# A nanobody interface on a Tremellales DnaJ domain-containing protein

The target is a DnaJ domain-containing protein from the fungal order Tremellales, and the sequence used here may represent a single domain of it. The site combines a helical surface with an adjoining proline-rich loop.

Target sequence: MASLLSPLLWSFIPAQLTTTLLPHLSTHLPALFPPSPARTPQYAKNYRNVYTLLITGYLAYTLLQHDTTRGEDLYALLGVSRTVDDEGLKRAFRALSRRYHPDRAGESGGGVFILVRQAYEVLSDPIRRYAYDR

Starting nanobody (VHH) sequence: QVQLVESGGGLVQAGGSLRLSCTASGRTSSIYQMAWFRQAPGKEREFLATVLLSTGTTYYMDSVKGRFTISRDKGKNTVYLQMDSLKPEDTAVYYCTAEVYGPRPEDYWGQGTQVTVSS

Backbone model:
């Protein structure tokens, strides 16, 4: 989820959220966010403080979630780097297929084989790989 | 879609008092805050005081704290600025503003009322 945010969303969403929250913050926490109309120095201070908290909080959240987001990486599922060439991709697929193919691994390996096959089907097609890497 | 009408301006002697009023009409249910500004000839517009309509919480600039009092008429979308101990330097056009809830700051301004303090 964090890896899907674009620079465009980062420039728009925190600003909109800040302006939406400020009236409520001034109502409930007036000591921290003194009420003040737009185009005043106090409003600018309130805005900056909320905007900074939102950005800092989101960055802290993404750092804590970094390993979780990578768990859905098709390259990690195949055990290869994002720069892998077609031959490296084939080699990894063949090795994992030999280990987890239903003919050899029985019922306990069938679920893993499906995941490995799905990852290979996406990454071996240049069009689907480009879409995925986006 | 909010209209603001100021009244109560005029000529007053130094040391005197004057009460300005501002009434909002139109889509007033979205207004959360009303405020007073002033602009003296040749100077930039100056924020004076504000009040939250829901709680009555006020905030004043130091230049007018203790001399000016902002208040609201609960339930009527009317605010007042009581100005005491007036000085010639308080001479300006006084504007009422209203801010509405929304994702973007949106404010509405009245036409202004002239206050002149003679020495």
């Amino acid at each position: 989820m964090a890896s899907l945010l674009s620079p465009l969303l980062w420039s728009f969403i925190p600003a909109q959220l800040t302006t939406t929250l400020l009236p409520h913050l001034s109502t409930h926490l007036p000591a921290l966010f003194p009420p003040s109309p737009a185009r005043t120095p106090q409003y600018a201070k309130n805005y900056r403080n909320v905007y900074t908290l939102l950005i800092t909080g989101y960055l802290a959240y993404t750092l804590l979630q970094h390993d979780t987001t990578r768990g859905e990486d098709l390259y990690a599922l195949l055990g290869v780097s994002r720069t892998v060439d077609d031959e490296g991709l084939k080699r990894a697929f063949r090795a994992l297929s030999r280990r987890y193919h239903p003919d050899r691994a029985g019922e306990s390996g069938g679920g893993v084989f499906i995941l490995v096959r799905q990852a290979y089907e996406v990454l071996s097609d240049p069009i689907r790989r480009y879409a995925y890497d986006r | 879609q909010v209209q603001l009408v100021e009244s109560g301006g005029g000529l007053v002697q130094a040391g005197g008092s004057l009460r300005l009023s501002c009434t909002a009409s139109g889509r007033t249910s979205s207004i959360y805050q009303m405020a007073w500004f002033r602009q003296a000839p040749g100077k930039e517009r100056e924020f004076l005081a504000t009040v939250l309509l829901s709680t009555g919480t006020t905030y004043y600039m130091d230049s007018v704290k203790g001399r000016f009092t902002i208040s609201r008429d609960k339930g009527k979308n009317t605010v007042y600025l009581q100005m005491d101990s007036l000085k010639p330097e308080d001479t300006a056009v006084y504007y009422c503003t209203a801010e509405v809830y929304g994702p973007r700051p949106e404010d509405y301004w009245g036409q202004g009322t002239q206050v002149t303090v003679s020495s």

Residues are numbered sequentially along each chain, without an antibody numbering scheme. The target's helical surface includes Gln16, Thr19, Pro23, Ser26 and Thr27, while its loop presents the stretch from Pro34 to Thr40, followed by Tyr43 in another helix. The nanobody meets this site with its three complementarity-determining loops (CDR1, CDR2 and CDR3) and part of its framework.

Each mutant is made from, and compared with, the best sequence so far, called the working design. All structures and changes in binding described here are computed, and none is measured.

## CDR3 beside the target's loop and helices

Once Asp107Tyr is introduced, the predicted interaction with the target persists essentially unaltered. The binder's aspartate forms a salt bridge with target Arg39, whereas tyrosine lies against Pro37 and Ala38 and hydrogen-bonds to the Ala38 backbone. Binder Gln33, Ala35 and Phe37 also lose some packing on the loop, so gains and losses may cancel. Asp107 stays.

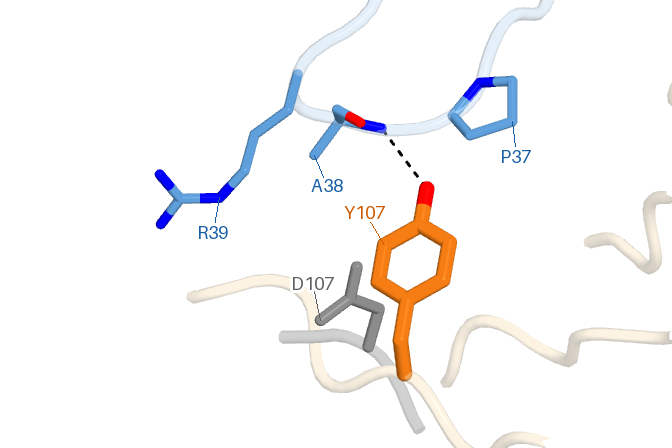
Asp107Tyr is shown with the old side chain in gray, the new one in orange and target Pro37, Ala38 and Arg39 in blue. The close-ups each come from a single predicted structure, whose polar contacts are dashed; the text follows the consensus of the predictions, so the two can differ.

The Pro105Thr mutant's predicted affinity rises above that of the working design. Proline rests on target Thr19, while threonine hydrogen-bonds to target Tyr43. Nearby, binder Pro103 trades its backbone hydrogen bond to Thr19 for packing against target Gln16. The new hydroxyl and a less constrained backbone may together seat CDR3 better, and the edit is carried forward.

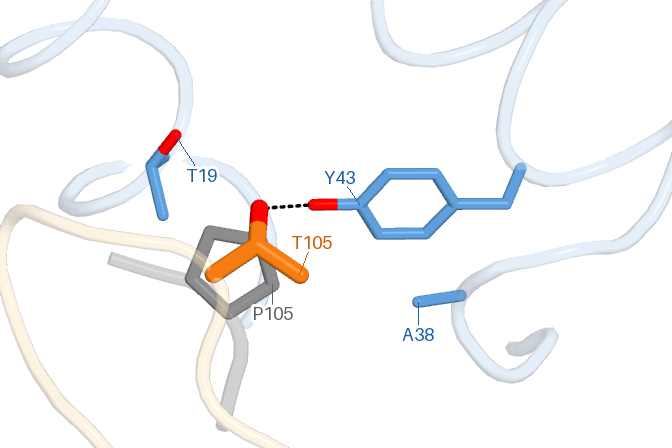
Pro105Thr is shown with target Thr19, Ala38 and Tyr43.

## CDR2 between helix and loop

The sequence containing Leu52Gln is predicted to bind far more loosely. Leucine spans target Ser26 and Pro35, linking helix and loop, but with glutamine the binder cannot be placed reliably. A polar amide is plausibly a poor substitute for a branched hydrocarbon against a proline ring. Leucine is retained.

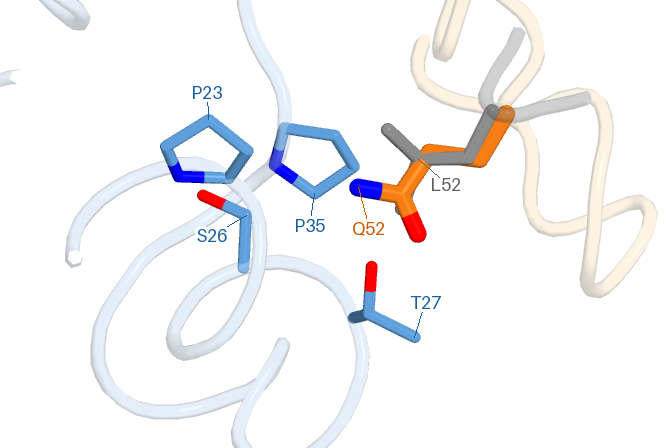
Leu52Gln is shown with target Pro23, Ser26, Thr27 and Pro35.

For Tyr59Gln, the computed outcome relative to the working design is a gain. Tyrosine contacts target Pro34, Pro35 and Gln42, and glutamine keeps both prolines while letting go of Gln42. No added contact explains the improvement, although a slimmer, more flexible side chain may fit this edge more easily. The edit joins Pro105Thr in the working design.

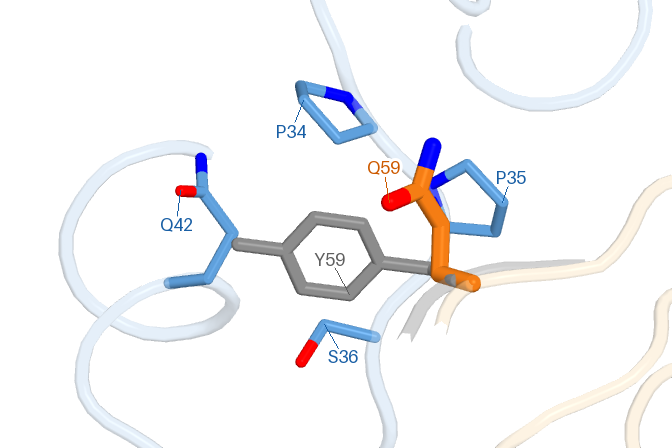
Tyr59Gln appears beside target Pro34, Pro35, Ser36 and Gln42.

The Leu52Phe mutant is expected to associate with the target much less readily than the working design. Leucine's fit against target Ser26 and Pro35 gives way to a complex with no dependable arrangement. Phenylalanine is also nonpolar, which suggests that size and shape matter here as well as hydrophobicity. The edit is dropped.

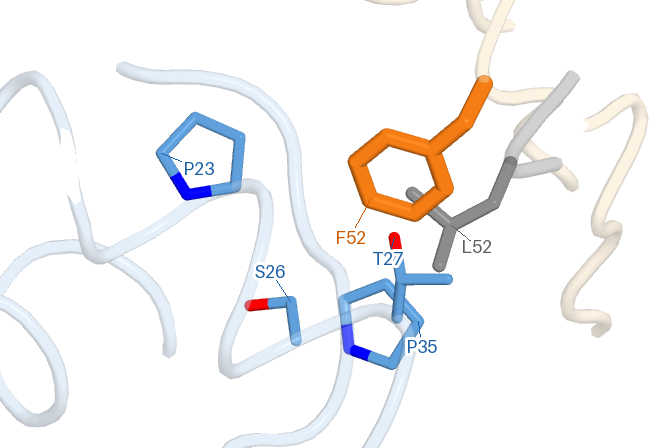
Leu52Phe appears beside target Pro23, Ser26, Thr27 and Pro35.

With Ser54Thr in place, the modelled interaction remains about as strong as before. Serine only grazes target Thr27, whereas threonine forms a hydrogen bond with it. Such a bond may gain little if it merely replaces bonds to water, and the working design keeps serine.

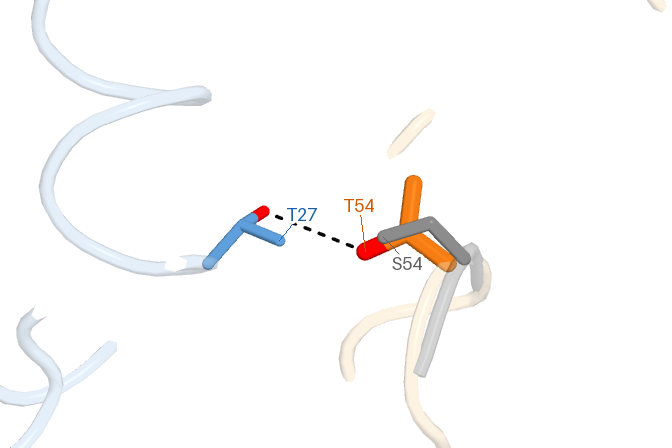
Ser54Thr is drawn with target Thr27.

## CDR3 and CDR1 around target Pro23 and Ser36

The Tyr101Asn mutant's predicted affinity sinks far below that of the working design. This CDR3 tyrosine lies against target Pro23, and with asparagine the binder's position becomes uncertain. Aromatic faces pair well with proline rings, and a short amide probably cannot supply the same surface. Tyr101 stays.

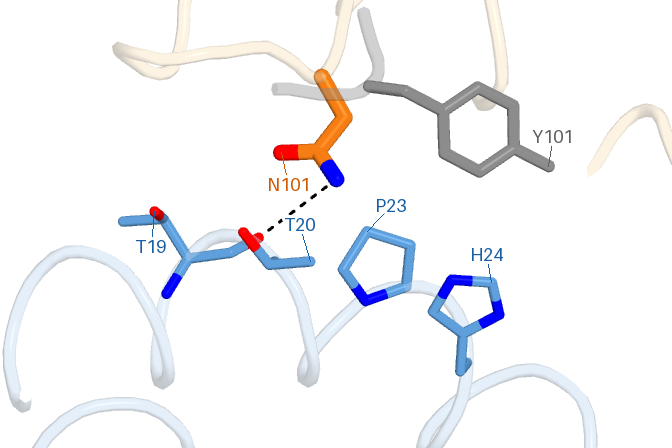
Tyr101Asn is drawn with target Thr19, Thr20, Pro23 and His24.

The sequence carrying Gln33Thr binds more loosely in the prediction. Glutamine reaches from CDR1 to hydrogen-bond with the backbone of target Ser36, while threonine makes no consistent contact with the target. Although also polar, threonine is probably too short to cross the gap, and it is not adopted.

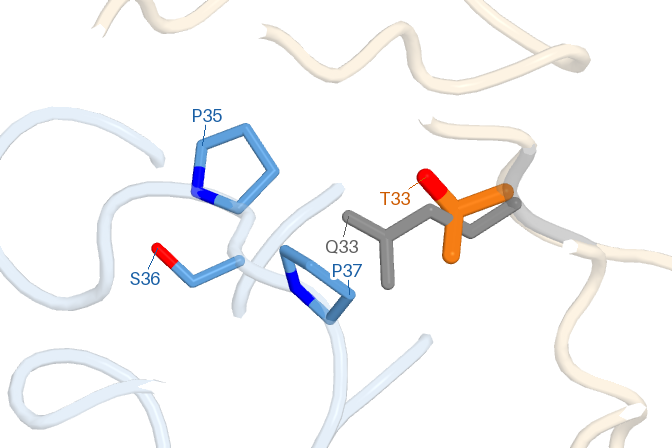
Gln33Thr is shown with target Pro35, Ser36 and Pro37.

The predicted result of Tyr32Met, set against the working design, is a large loss. Tyr32 is CDR1's contact with target Pro23, and the methionine mutant yields no trustworthy bound structure. A flexible nonpolar chain apparently cannot stand in for a flat ring here, so tyrosine remains.

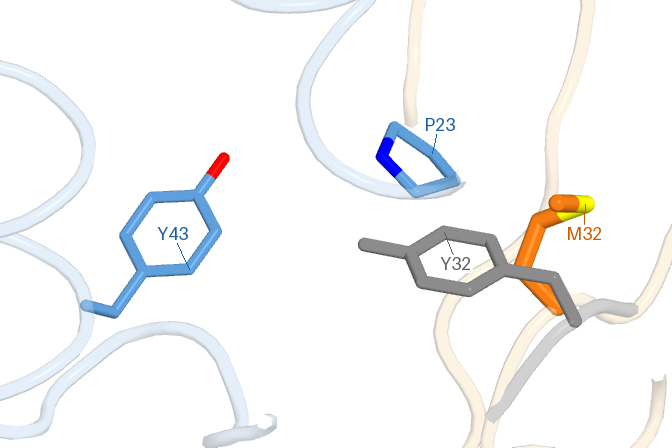
The Tyr32Met mutant is laid onto the earlier design's pose, with target Pro23 and Tyr43.

The target is predicted to associate far less readily with the Gln33Arg mutant. The hydrogen bond from glutamine to the target's Ser36 backbone has no identifiable replacement, because the binding mode is unresolved. Arginine has ample reach, but its bulk or charge may be hard to accommodate. Together with the threonine result, this suggests a close fit for Gln33, which is kept.

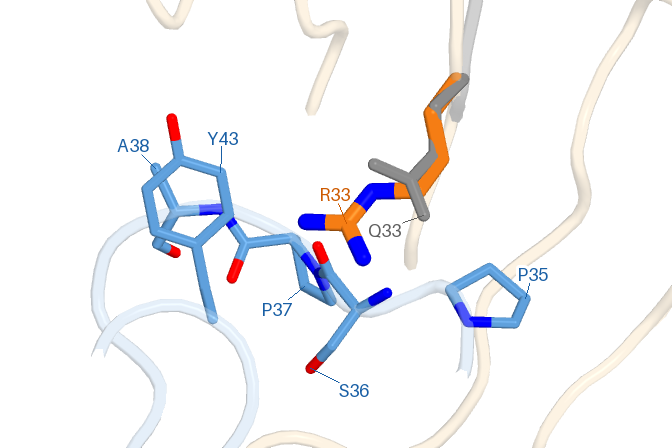
The Gln33Arg mutant is laid onto the earlier design's pose, with target Pro35, Ser36, Pro37, Ala38 and Tyr43.

## CDR1 and CDR2 against the target's prolines

Once Gln59Phe is introduced, the predicted interaction weakens sharply. Phenylalanine keeps glutamine's contacts with target Pro34 and Pro35 and adds Gln42, while binder Thr57 gains target Pro30. Elsewhere, binder Glu99, Pro103 and Trp109 lose their packing on target Ala38, Gln16 and Arg39, respectively. Both aromatic residues tried at position 59 fare worse than glutamine, perhaps because a ring here compromises the seating of the rest of the binder. Gln59 stays.

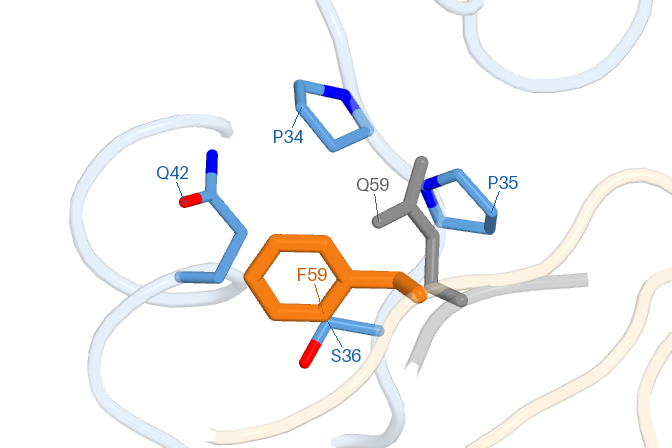
Gln59Phe appears beside target Pro34, Pro35, Ser36 and Gln42.

The Tyr32Trp mutant's computed affinity stays roughly level with that of the working design. Tryptophan takes over the contact with target Pro23, although binder Leu52 loses touch with target Ser26. Given the methionine result, an aromatic face seems to be what this position needs. The larger ring offers no clear advantage, and Tyr32 is retained.

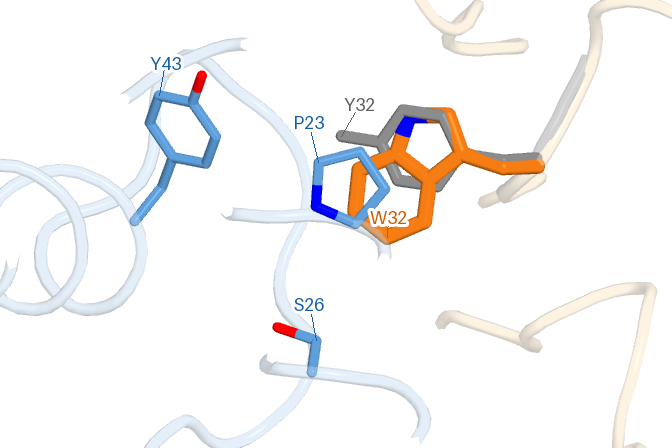
Tyr32Trp is drawn with target Pro23, Ser26 and Tyr43.

The sequence containing Leu52Tyr is expected to bind more loosely. Tyrosine preserves leucine's contacts with target Ser26 and Pro35 and extends to Pro23, while binder Gln33 gains packing on target Pro37. These contacts explain neither the loss nor why it is milder than with phenylalanine. Leucine, which may simply fit the space better than either ring, remains.

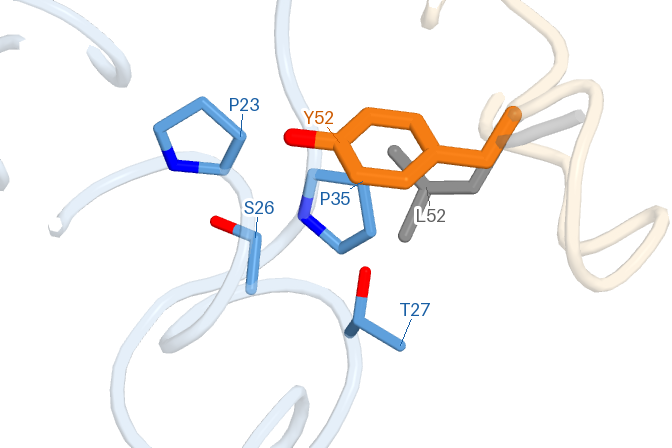
Leu52Tyr is drawn with target Pro23, Ser26, Thr27 and Pro35.

## The tip and base of CDR3

For Gly102Val, the modelled outcome is a large loss relative to the working design. Glycine only brushes target Thr19 and Thr20, yet valine leaves the binder without a well-defined placement. Glycine may permit a backbone turn or a close approach that a branched side chain prevents, and it is kept.

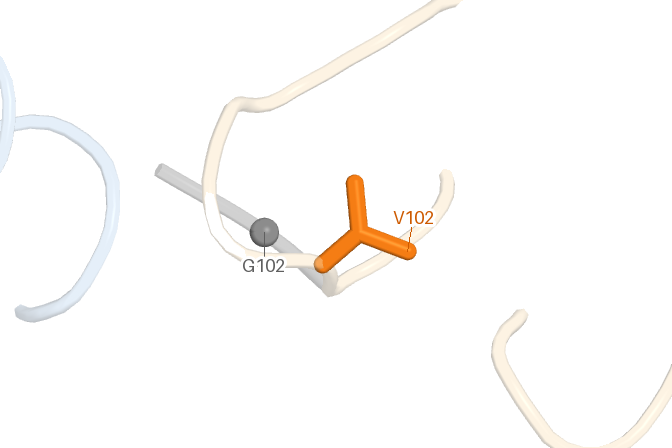
The Gly102Val mutant is laid onto the earlier design's pose, with no target residue near enough to draw.

The Pro103Lys mutant is predicted to associate much less readily than the working design. Proline sits against target Gln16, whereas lysine finds no lasting partner. The hydrogen bond from binder Thr105 to target Tyr43 also disappears, as does the packing of binder Gln59 and Trp109 on target Pro35 and Arg39, respectively. Such scattered losses suggest that the binder shifts as a whole, and the edit is rejected.

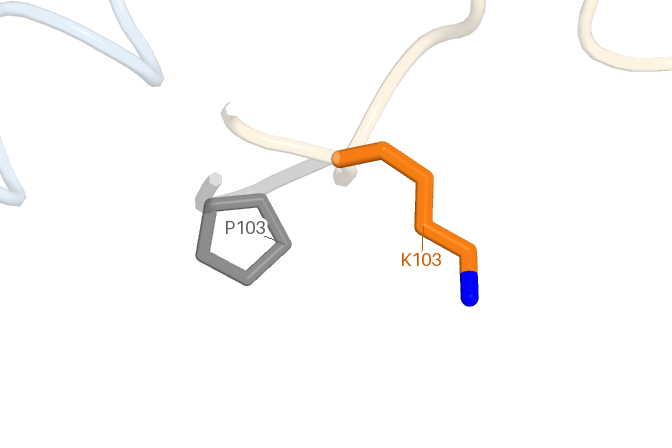
Pro103Lys is shown with the old binder laid onto the new pose and no target residue near enough to draw.

With Glu99Asp introduced, the predicted interaction strengthens. Aspartate retains glutamate's packing on target Pro37 and its hydrogen bond to the Ala38 backbone. It gives up packing against Ala38, a contact that binder Asp107 now makes. The shorter side chain may hold the same hydrogen bond at a lower cost in flexibility, and the edit is carried forward.

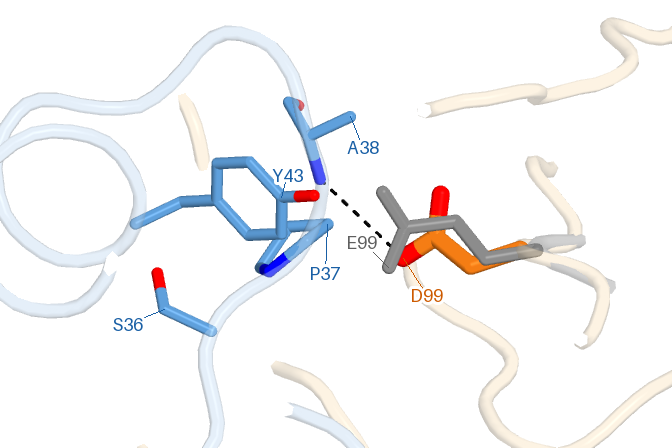
Glu99Asp is shown with target Ser36, Pro37, Ala38 and Tyr43.

The Pro103Tyr mutant's expected affinity is about level with that of the updated working design. Tyrosine rests against target Gln16, as proline does. Proline's rigid backbone therefore seems dispensable, and the contrast with lysine may reflect the value of an uncharged ring that maintains this contact. Pro103 stays.

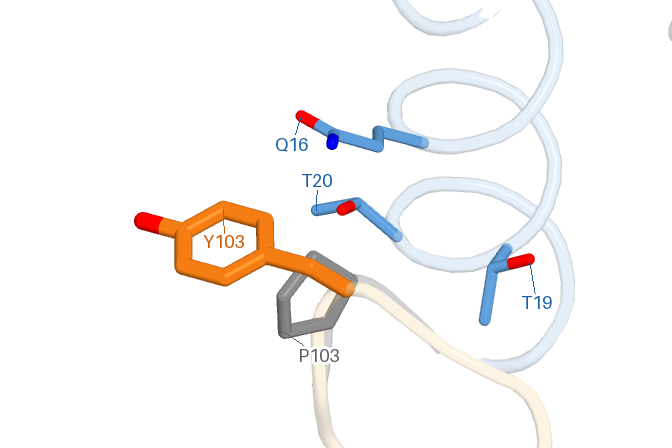
Pro103Tyr appears beside target Gln16, Thr19 and Thr20.

## The interface as a whole

The best design is Tyr59Gln + Glu99Asp + Pro105Thr. It is predicted to bind far better than the starting nanobody, although its interface is modelled with only moderate confidence.

Final sequence: QVQLVESGGGLVQAGGSLRLSCTASGRTSSIYQMAWFRQAPGKEREFLATVLLSTGTTQYMDSVKGRFTISRDKGKNTVYLQMDSLKPEDTAVYYCTADVYGPRTEDYWGQGTQVTVSS

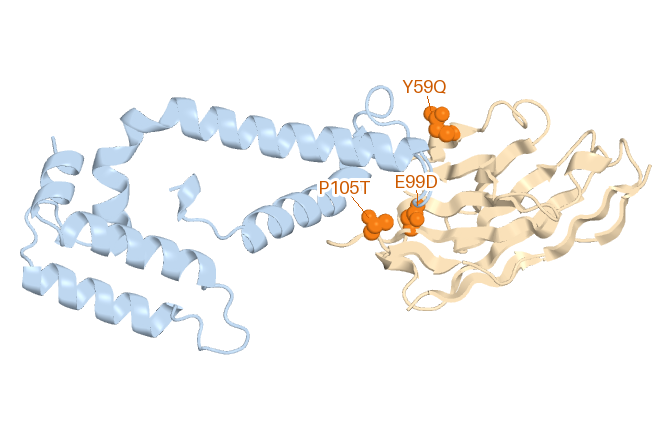
The whole final complex shows the target in pale blue and the binder in pale orange, with the Tyr59Gln, Glu99Asp and Pro105Thr side chains as orange spheres.

The predictions favor a binder that covers the target's prolines with closely matched side chains. Target Pro23 calls for aromatic faces, with tyrosine or tryptophan at binder position 32 and tyrosine at 101. Target Pro35 is best served, among the residues tried, by leucine at 52 and glutamine at 59. Binder Ala35, Phe37, Phe47 and Thr50 surround target Pro37, although no mutant tests their contribution.

The favored polar contacts appear to depend on reach. Binder Gln33 and Asp99 hydrogen-bond to the target backbone at Ser36 and Ala38, respectively, and binder Thr105 bonds to target Tyr43. The CDR3 tip does best with glycine at 102 and proline or tyrosine at 103. There is some latitude at binder position 54, which accepts serine or threonine, and at 107, which accepts aspartate or tyrosine.

The predictions disfavor aromatic rings at binder positions 52 and 59, glutamine at 52, loss of the ring at 32 or 101, threonine or arginine at 33, valine at 102 and lysine at 103. Added contacts alone are a poor guide on this surface, where the favored edits bring in modestly sized polar side chains and leave the aromatic cover of target Pro23 intact.